This site on FtsE, a bacterial ATP-binding protein involved in cell division, posed a problem of mixed chemistry. Aromatic and aliphatic side chains lay among arginines, glutamines and acidic residues, so a binder had to cover nonpolar surface without leaving buried polar groups unpaired.

The target sequence: MIILRNVIKAYGSGKQALSGVTLTVPNEDFVFLVGGNGAGKSTLLKLLIRQEVATSGVIMVAGHDLKTLPDRRVPAFRQQLGVVFQDIRLFPQQTVEENVAFSLRVAGMDRRVGARDLVAEAMDLVGMSGYARRFPHQLSGGEQQRAAIARAIVRSPTLLLADEPTASLPPDVSWQIIELLGAINRRGVTVIVATHDRDVVNRMRRRVVELDAGMVTRDDRFGRFGTTASEQGVFKAQGAEWGEGGLTLPGVQGPNA

The starting design, a 63-residue minibinder: MLYEIYEEHEGKRYRLVIDTDKRLVRVYDENGRKLTSSEKEPVKAIIQKLMEYGVTNYMLDLD

Backbone model:
Amino acid sequence: MIILRNVIKAYGSGKQALSGVTLTVPNEDFVFLVGGNGAGKSTLLKLLIRQEVATSGVIMVAGHDLKTLPDRRVPAFRQQLGVVFQDIRLFPQQTVEENVAFSLRVAGMDRRVGARDLVAEAMDLVGMSGYARRFPHQLSGGEQQRAAIARAIVRSPTLLLADEPTASLPPDVSWQIIELLGAINRRGVTVIVATHDRDVVNRMRRRVVELDAGMVTRDDRFGRFGTTASEQGVFKAQGAEWGEGGLTLPGVQGPNA
Amino acid sequence: MLYEIYEEHEGKRYRLVIDTDKRLVRVYDENGRKLTSSEKEPVKAIIQKLMEYGVTNYMLDLD
Repeated sequence: MIILRNVIKAYGSGKQALSGVTLTVPNEDFVFLVGGNGAGKSTLLKLLIRQEVATSGVIMVAGHDLKTLPDRRVPAFRQQLGVVFQDIRLFPQQTVEENVAFSLRVAGMDRRVGARDLVAEAMDLVGMSGYARRFPHQLSGGEQQRAAIARAIVRSPTLLLADEPTASLPPDVSWQIIELLGAINRRGVTVIVATHDRDVVNRMRRRVVELDAGMVTRDDRFGRFGTTASEQGVFKAQGAEWGEGGLTLPGVQGPNA
Repeated sequence: MLYEIYEEHEGKRYRLVIDTDKRLVRVYDENGRKLTSSEKEPVKAIIQKLMEYGVTNYMLDLD
């Protein structure tokens, strides 16, 4: 459960990166966080992982009030989180299997009975079972991102935060990564994806939270990128309407999604 | 085990040593000098780099 109430974040320059954000993300929700550059997406994610501290307001993450969480307890808090970034960082001298196992080692879980099974399960979930002994230079960008996702989930986090996880990937690979995040969510993980990739957002038809100038301007349960009823979602798109040309999923998004 | 990664910030290079037995990260500049907590901007860049490698749960061992 993530709760933000009137969250403001100002930096020393006086600039408000967030100008009063109120938002609730229930357990097991899947949310696209959208908005242009400077809208506050990265700042919001940094607040959720306590990399930054809010200027004012309330932030509750997984039962912790982040404003009052002592610095010495932040490492233990973050251990419940998986985080994925646009920049894919794997140890180049370690195999895929070893990179995934690193997350268990960092947590002190690598010598437990079943640790190898956890690594194998995470790799299977991301479609990398056959790549255990490969090194990062032997992988495509999409395969490297799958390995990084496996590393982020191998400890079974309750919350996965992805900051532009597909920004450096081709469209078909980007879709595969987003589908993978959806599969992780269906296993009970709360997922937040900060992205500007209109096509994947429109295609997934999941909850869309839009930021603009540090404020939530839209929060749609089955939203589209920039296409809400109150926006130009179907604006004069010269012949490519919202539900046309690339969005083939809306008709099947019943309770089954 | 010890893992080693590098970060560059404003033209300066830092060596990060991740010690999974002691659960901490040691940081050295190009001259082998241990980084101090007063060096706020390099510290922020280093924390970001560590998170990109999946190290979200260790403290920096700074002077």

All structures and changes in binding were computed, not measured. Each variant was made by editing the current lead, the best binder up to that point.

## Gln48 to Asn

Gln48 to Asn, in the binder's helix, brought predicted binding down against the starting design. Both amides hydrogen-bonded to target Gln51, and binder Lys44 even gained a salt bridge with target Glu52, so the contacts did not explain the decline. The edit was dropped.

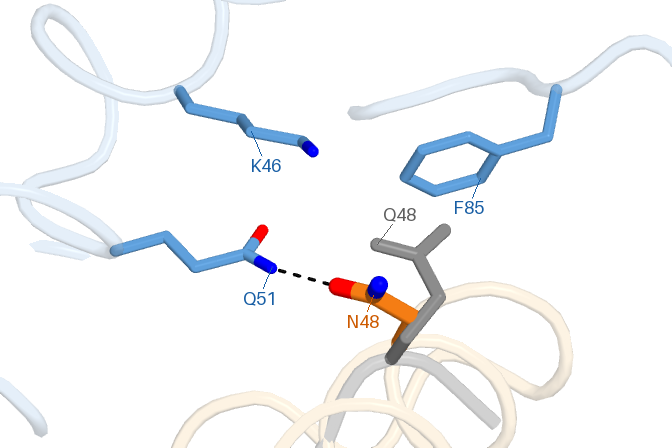
Gln48 to Asn, with the old side chain in gray, the new one in orange, and target Lys46, Gln51 and Phe85 in blue. Each close-up shows one of several predicted models, with close polar atoms joined by dashes; the text counts only contacts that most of the models share.

## Tyr58 to Asp

Under Tyr58 to Asp, the modelled interface became stronger, and this variant became the current lead. The loop tyrosine had rested against target Val106 and hydrogen-bonded to its backbone, whereas aspartate lay against target Pro75. The binder's N-terminal residues gained contacts with target Gln94 and Glu98, while its helix lost some with Gln51 and Phe85, and binder Lys49 no longer sat near the like charge of target Arg89. Removing the bulky ring may have let the binder settle differently.

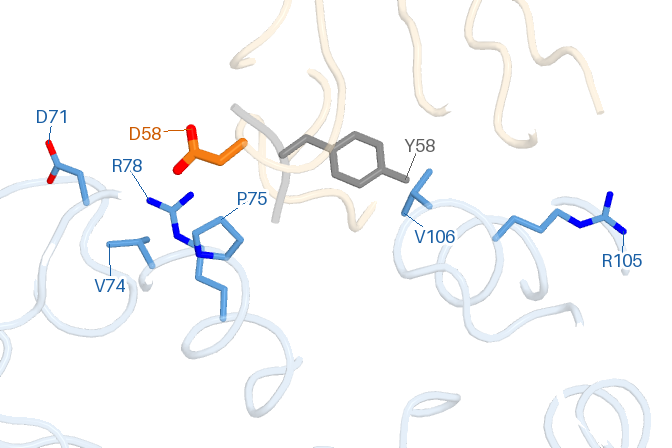
Tyr58 to Asp, near target Pro75, Arg78 and Val106.

## Leu2 to Thr

The Leu2 to Thr variant's predicted hold was neither firmer nor looser than the current lead's, and leucine stayed. This first-strand residue hydrogen-bonded to target Gln94 through its backbone, which threonine did equally.

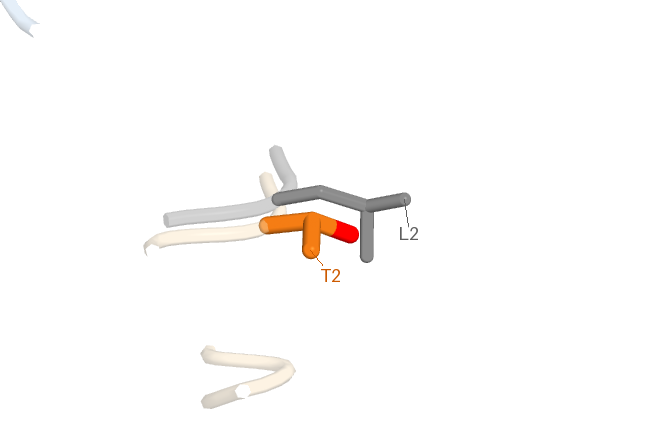
Leu2 to Thr, with no target residue near enough to draw.

## Positions 1, 5 and 48

Met1 to His, Ile5 to Phe and Gln48 to Thr together lowered computed binding and were not kept. Histidine hydrogen-bonded to target Arg105 but lacked methionine's packing against target Glu98, which binder Tyr3 also lost. Phe5 met target Phe91 as isoleucine had, and Thr48 made fuller contact with target Gln51. Poorer coverage of Glu98 was a possible cause, though no edit was isolated.

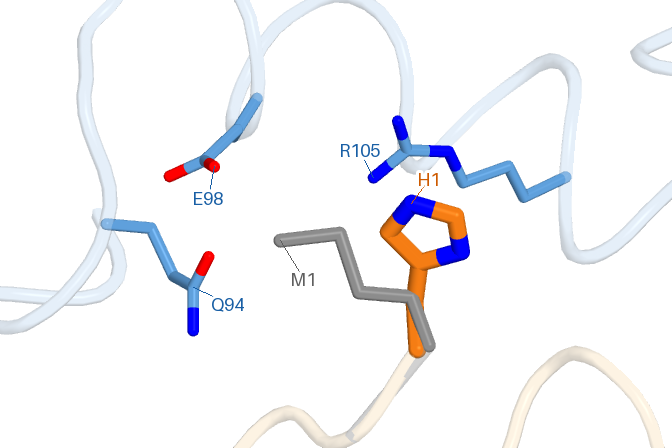
Met1 to His, beside target Gln94, Glu98 and Arg105.

## Positions 3, 4 and 58

With Tyr3 to Leu, Glu4 to Tyr and Asp58 to Lys, the predicted interface became far weaker, and the set was discarded. The binder could not be placed reliably, leaving only the old contacts to interpret. Binder Tyr3 had spanned target Phe91, Gln94, Glu98, Phe102 and Arg105, hydrogen-bonding to Arg105 and the Glu98 backbone, while binder Glu4 was peripheral. Losing that ring and hydroxyl may have hurt, as may placing lysine near target Arg78.

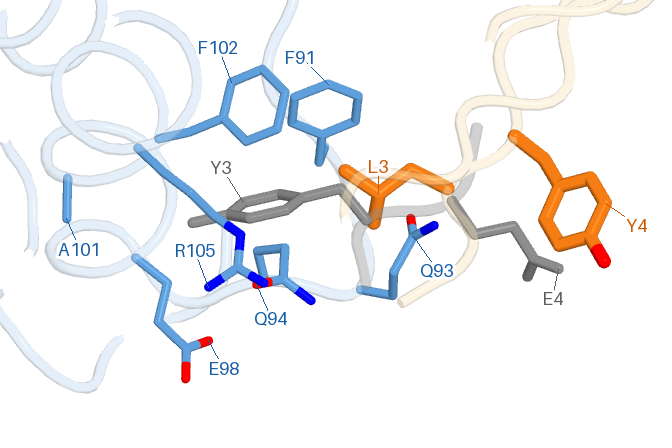
Tyr3 to Leu and Glu4 to Tyr, with target Phe91, Gln94, Glu98, Phe102 and Arg105.

## Thr56 to Lys

Judged against the current lead, Thr56 to Lys gave a far looser modelled hold and was rejected. The loop threonine had leaned on target Arg78. Lysine kept that contact, hydrogen-bonded to the Arg78 backbone and reached target Pro75, but also put its positive charge near target Arg155. Repulsion probably outweighed the additions.

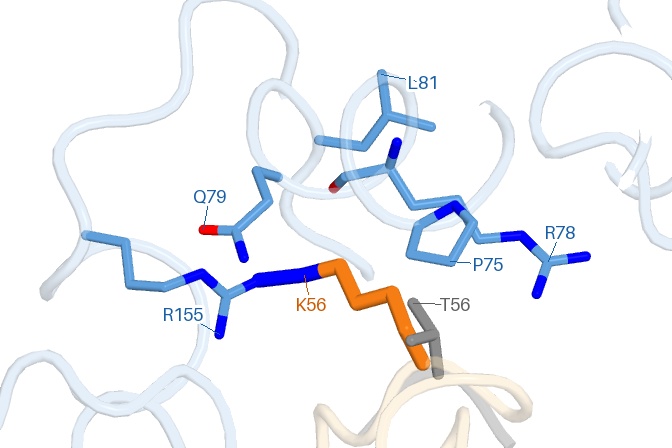
Thr56 to Lys, among target Pro75, Arg78, Gln79 and Arg155.

## Leu2 to Lys

Leu2 to Lys left predicted binding flat and was not adopted. The backbone hydrogen bond to target Gln94 survived again, suggesting that this side chain mattered little even when charged.

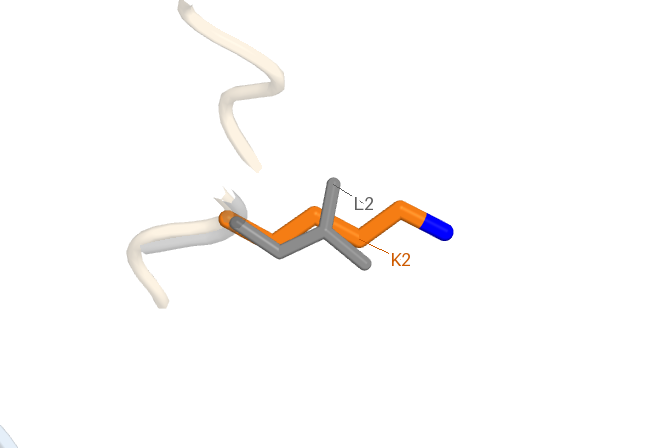
Leu2 to Lys, with no target residue within drawing range.

## Met1 to Gln

Under Met1 to Gln, the computed interface weakened, so methionine remained. It had lain against target Glu98 and Arg105, whereas glutamine found no lasting contact. A flexible nonpolar chain probably suited the carbon stems of these charged residues better than an amide did.

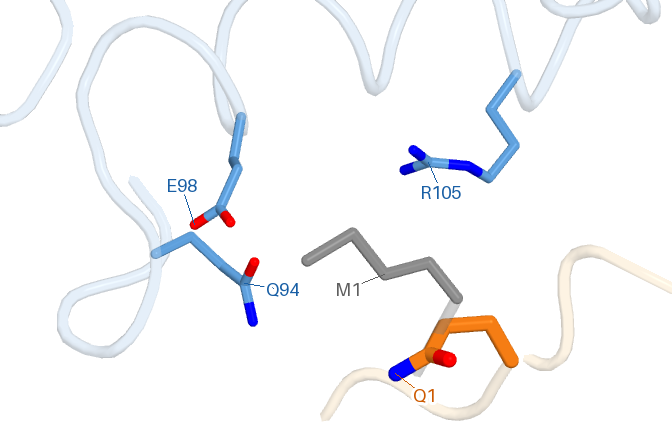
Met1 to Gln, with target Gln94, Glu98 and Arg105.

## Positions 2, 53 and 58

The variant combining Leu2 to Gln, Tyr53 to Phe and Asp58 to Gly was predicted to hold about as firmly as the current lead, which stood. Gln2 retained the backbone bond to target Gln94. In the helix, Phe53 kept tyrosine's packing with target Arg89, Leu90 and Phe91 and added Arg151, while Gly58 only grazed target Pro75. Unless opposing effects cancelled, neither the Tyr53 hydroxyl nor the Asp58 carboxylate was essential.

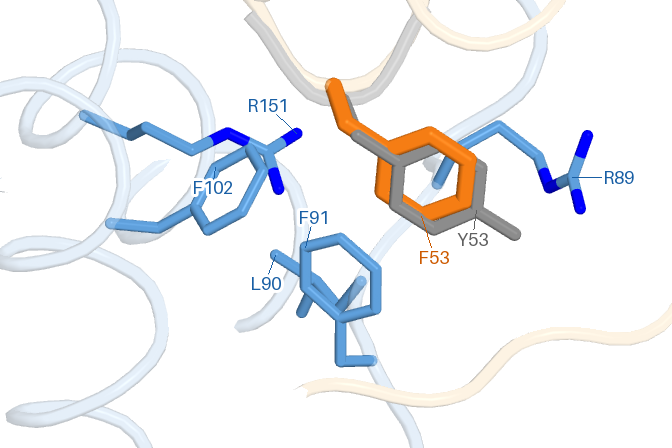
Tyr53 to Phe, amid target Arg89, Leu90, Phe91, Phe102 and Arg151.

## Positions 52, 56 and 59

Glu52 to His, Thr56 to Ser and Met59 to Glu raised predicted binding, and all three entered the current lead. His52, in the helix, traded a salt bridge with target Arg89 for a hydrogen bond to target Asp87, and its backbone bonded to target Arg151. Ser56 added a hydrogen bond to target Arg78.

In the same loop, Met59 had touched target Gln79, Val106 and Ala107. Glutamate stayed against Val106, hydrogen-bonded to Gln79 and formed a salt bridge with target Arg155. Removing an acid near Asp87 and adding one near Arg155 plausibly improved the charge match, but the credit belonged to the set.

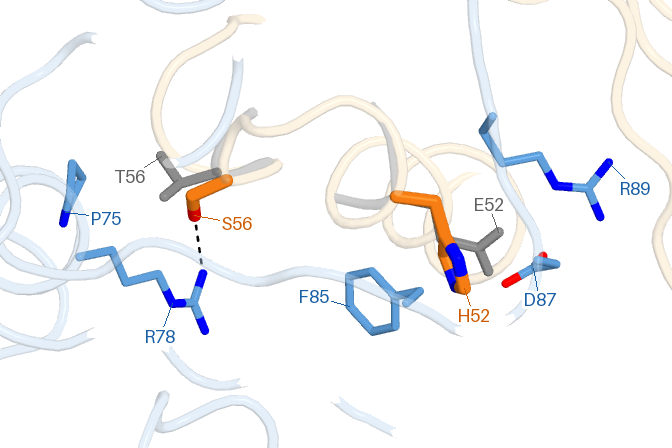
Glu52 to His and Thr56 to Ser, with target Arg78, Phe85, Asp87 and Arg89.

## Arg23 to Lys

With Arg23 to Lys, the modelled interface became neither stronger nor weaker, and arginine was retained. At this stage the third-strand arginine only brushed target Val106, and lysine made similarly faint contact with target Val106, Ala107 and Gly108 while preserving the charge.

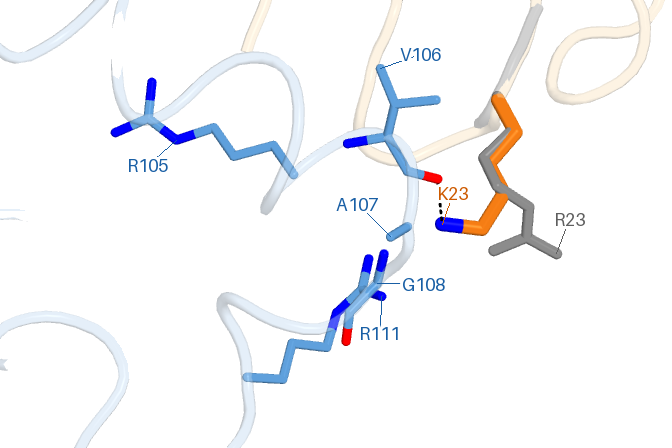
Arg23 to Lys, beside target Val106, Ala107 and Gly108.

## Tyr53 to Trp

The Tyr53 to Trp variant's predicted hold was far looser, and it was set aside. Tryptophan still met target Arg89, Leu90 and Phe91 but lost Phe102. The binder's first three residues also lost interactions with target Gln94 and Glu98, suggesting that the larger ring fitted poorly and shifted the N-terminal strand.

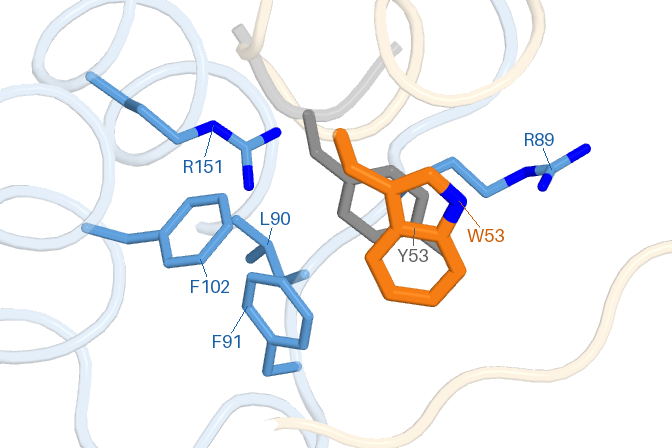
Tyr53 to Trp, among target Arg89, Leu90, Phe91 and Phe102.

## Met51 to Trp

Met51 to Trp sent computed binding up and was carried into the current lead. Methionine at this helix position had contacted target Ile49 and Phe85; tryptophan kept both and extended to Arg78 and Val83. The broad indole probably covered this largely nonpolar patch more fully, outweighing the loss of binder Ser56's hydrogen bond to Arg78.

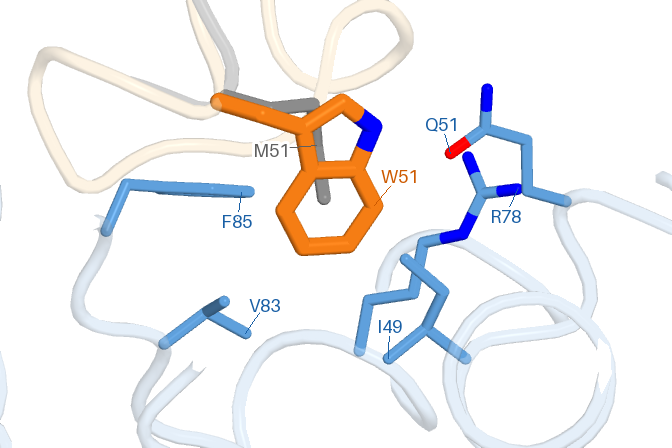
Met51 to Trp, with target Ile49, Arg78, Val83 and Phe85.

## Ile18 to Val

Under Ile18 to Val, the predicted interface grew weaker, and isoleucine stayed. From the second strand it had reached both target Phe91 and Phe102, whereas valine reached only Phe102. Being one carbon smaller apparently left a gap against the aromatic pair.

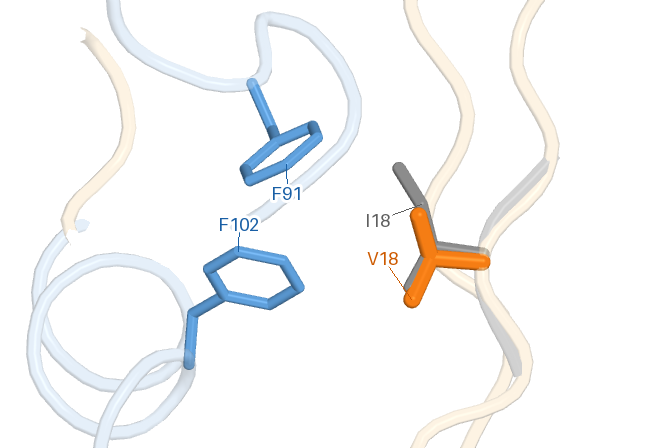
Ile18 to Val, next to target Phe91 and Phe102.

## Positions 18, 23 and 24

Ile18 to Val, Arg23 to Lys and Leu24 to Thr together loosened the modelled hold, leaving the current lead unchanged. Valine again lost target Phe91. Binder Arg23 by now hydrogen-bonded to the backbone of target Val106 and Ala107, which lysine did not, and neither residue at binder position 24 had a stable target contact. The valine edit, already unfavorable alone, could have accounted for the decline.

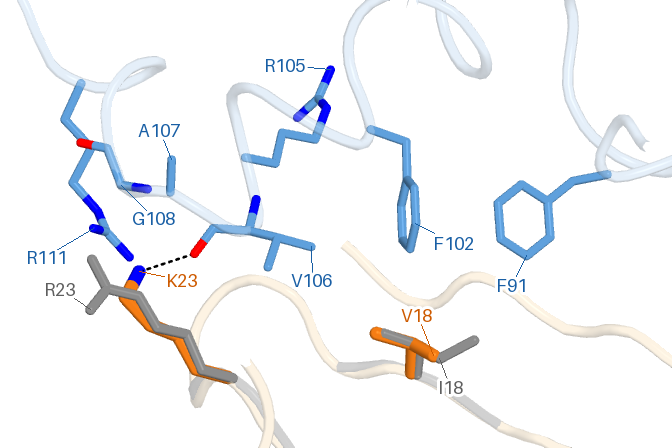
Arg23 to Lys and Ile18 to Val, with target Phe91, Phe102, Val106 and Ala107.

## Arg23 to Tyr

Arg23 to Tyr drove predicted binding sharply down and was not kept. The ring lay against target Val106 and Gly108 but did not replace arginine's hydrogen bonds to the target backbone. Binder Met1 and Tyr3 also lost packing with target Arg105 and Glu98, respectively. Since lysine had lacked those bonds at less cost, the rigid ring may additionally have disturbed the binder's seating.

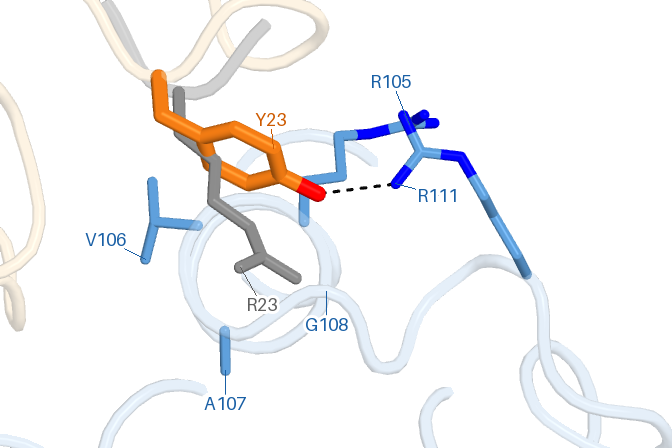
Arg23 to Tyr, near target Val106, Ala107 and Gly108.

## The final design and the target's preferences

The best design was the Met51 to Trp variant, which also carried Tyr58 to Asp, Glu52 to His, Thr56 to Ser and Met59 to Glu. It was predicted to bind far better than the start, with a confidently modelled interface.

Its sequence: MLYEIYEEHEGKRYRLVIDTDKRLVRVYDENGRKLTSSEKEPVKAIIQKLWHYGVSNDELDLD

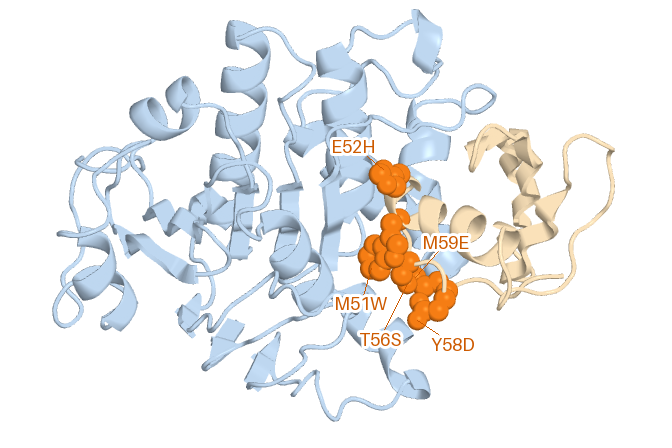
The final complex, with the target in pale blue, the binder in pale orange and side chains that differ from the start as orange spheres.

The predictions favored closely fitted nonpolar packing. Binder Tyr3, Ile18 and Tyr53 covered target Phe91 and Phe102, binder Trp51 covered target Ile49, Val83 and Phe85, and binder Met1 lay along target Glu98 and Arg105. Position 53 appeared to accept phenylalanine, and position 2 tolerated varied side chains.

Around that core, the predictions favored binder Arg23 facing the target backbone, a small residue at 58, and His52, Ser56 and Glu59 as a group, with Asp58 and Glu59 finally pairing with target Arg78 and Arg155. They argued against lysine at binder position 56, tryptophan at 53, tyrosine at 23, valine at 18, asparagine at 48 and glutamine at 1.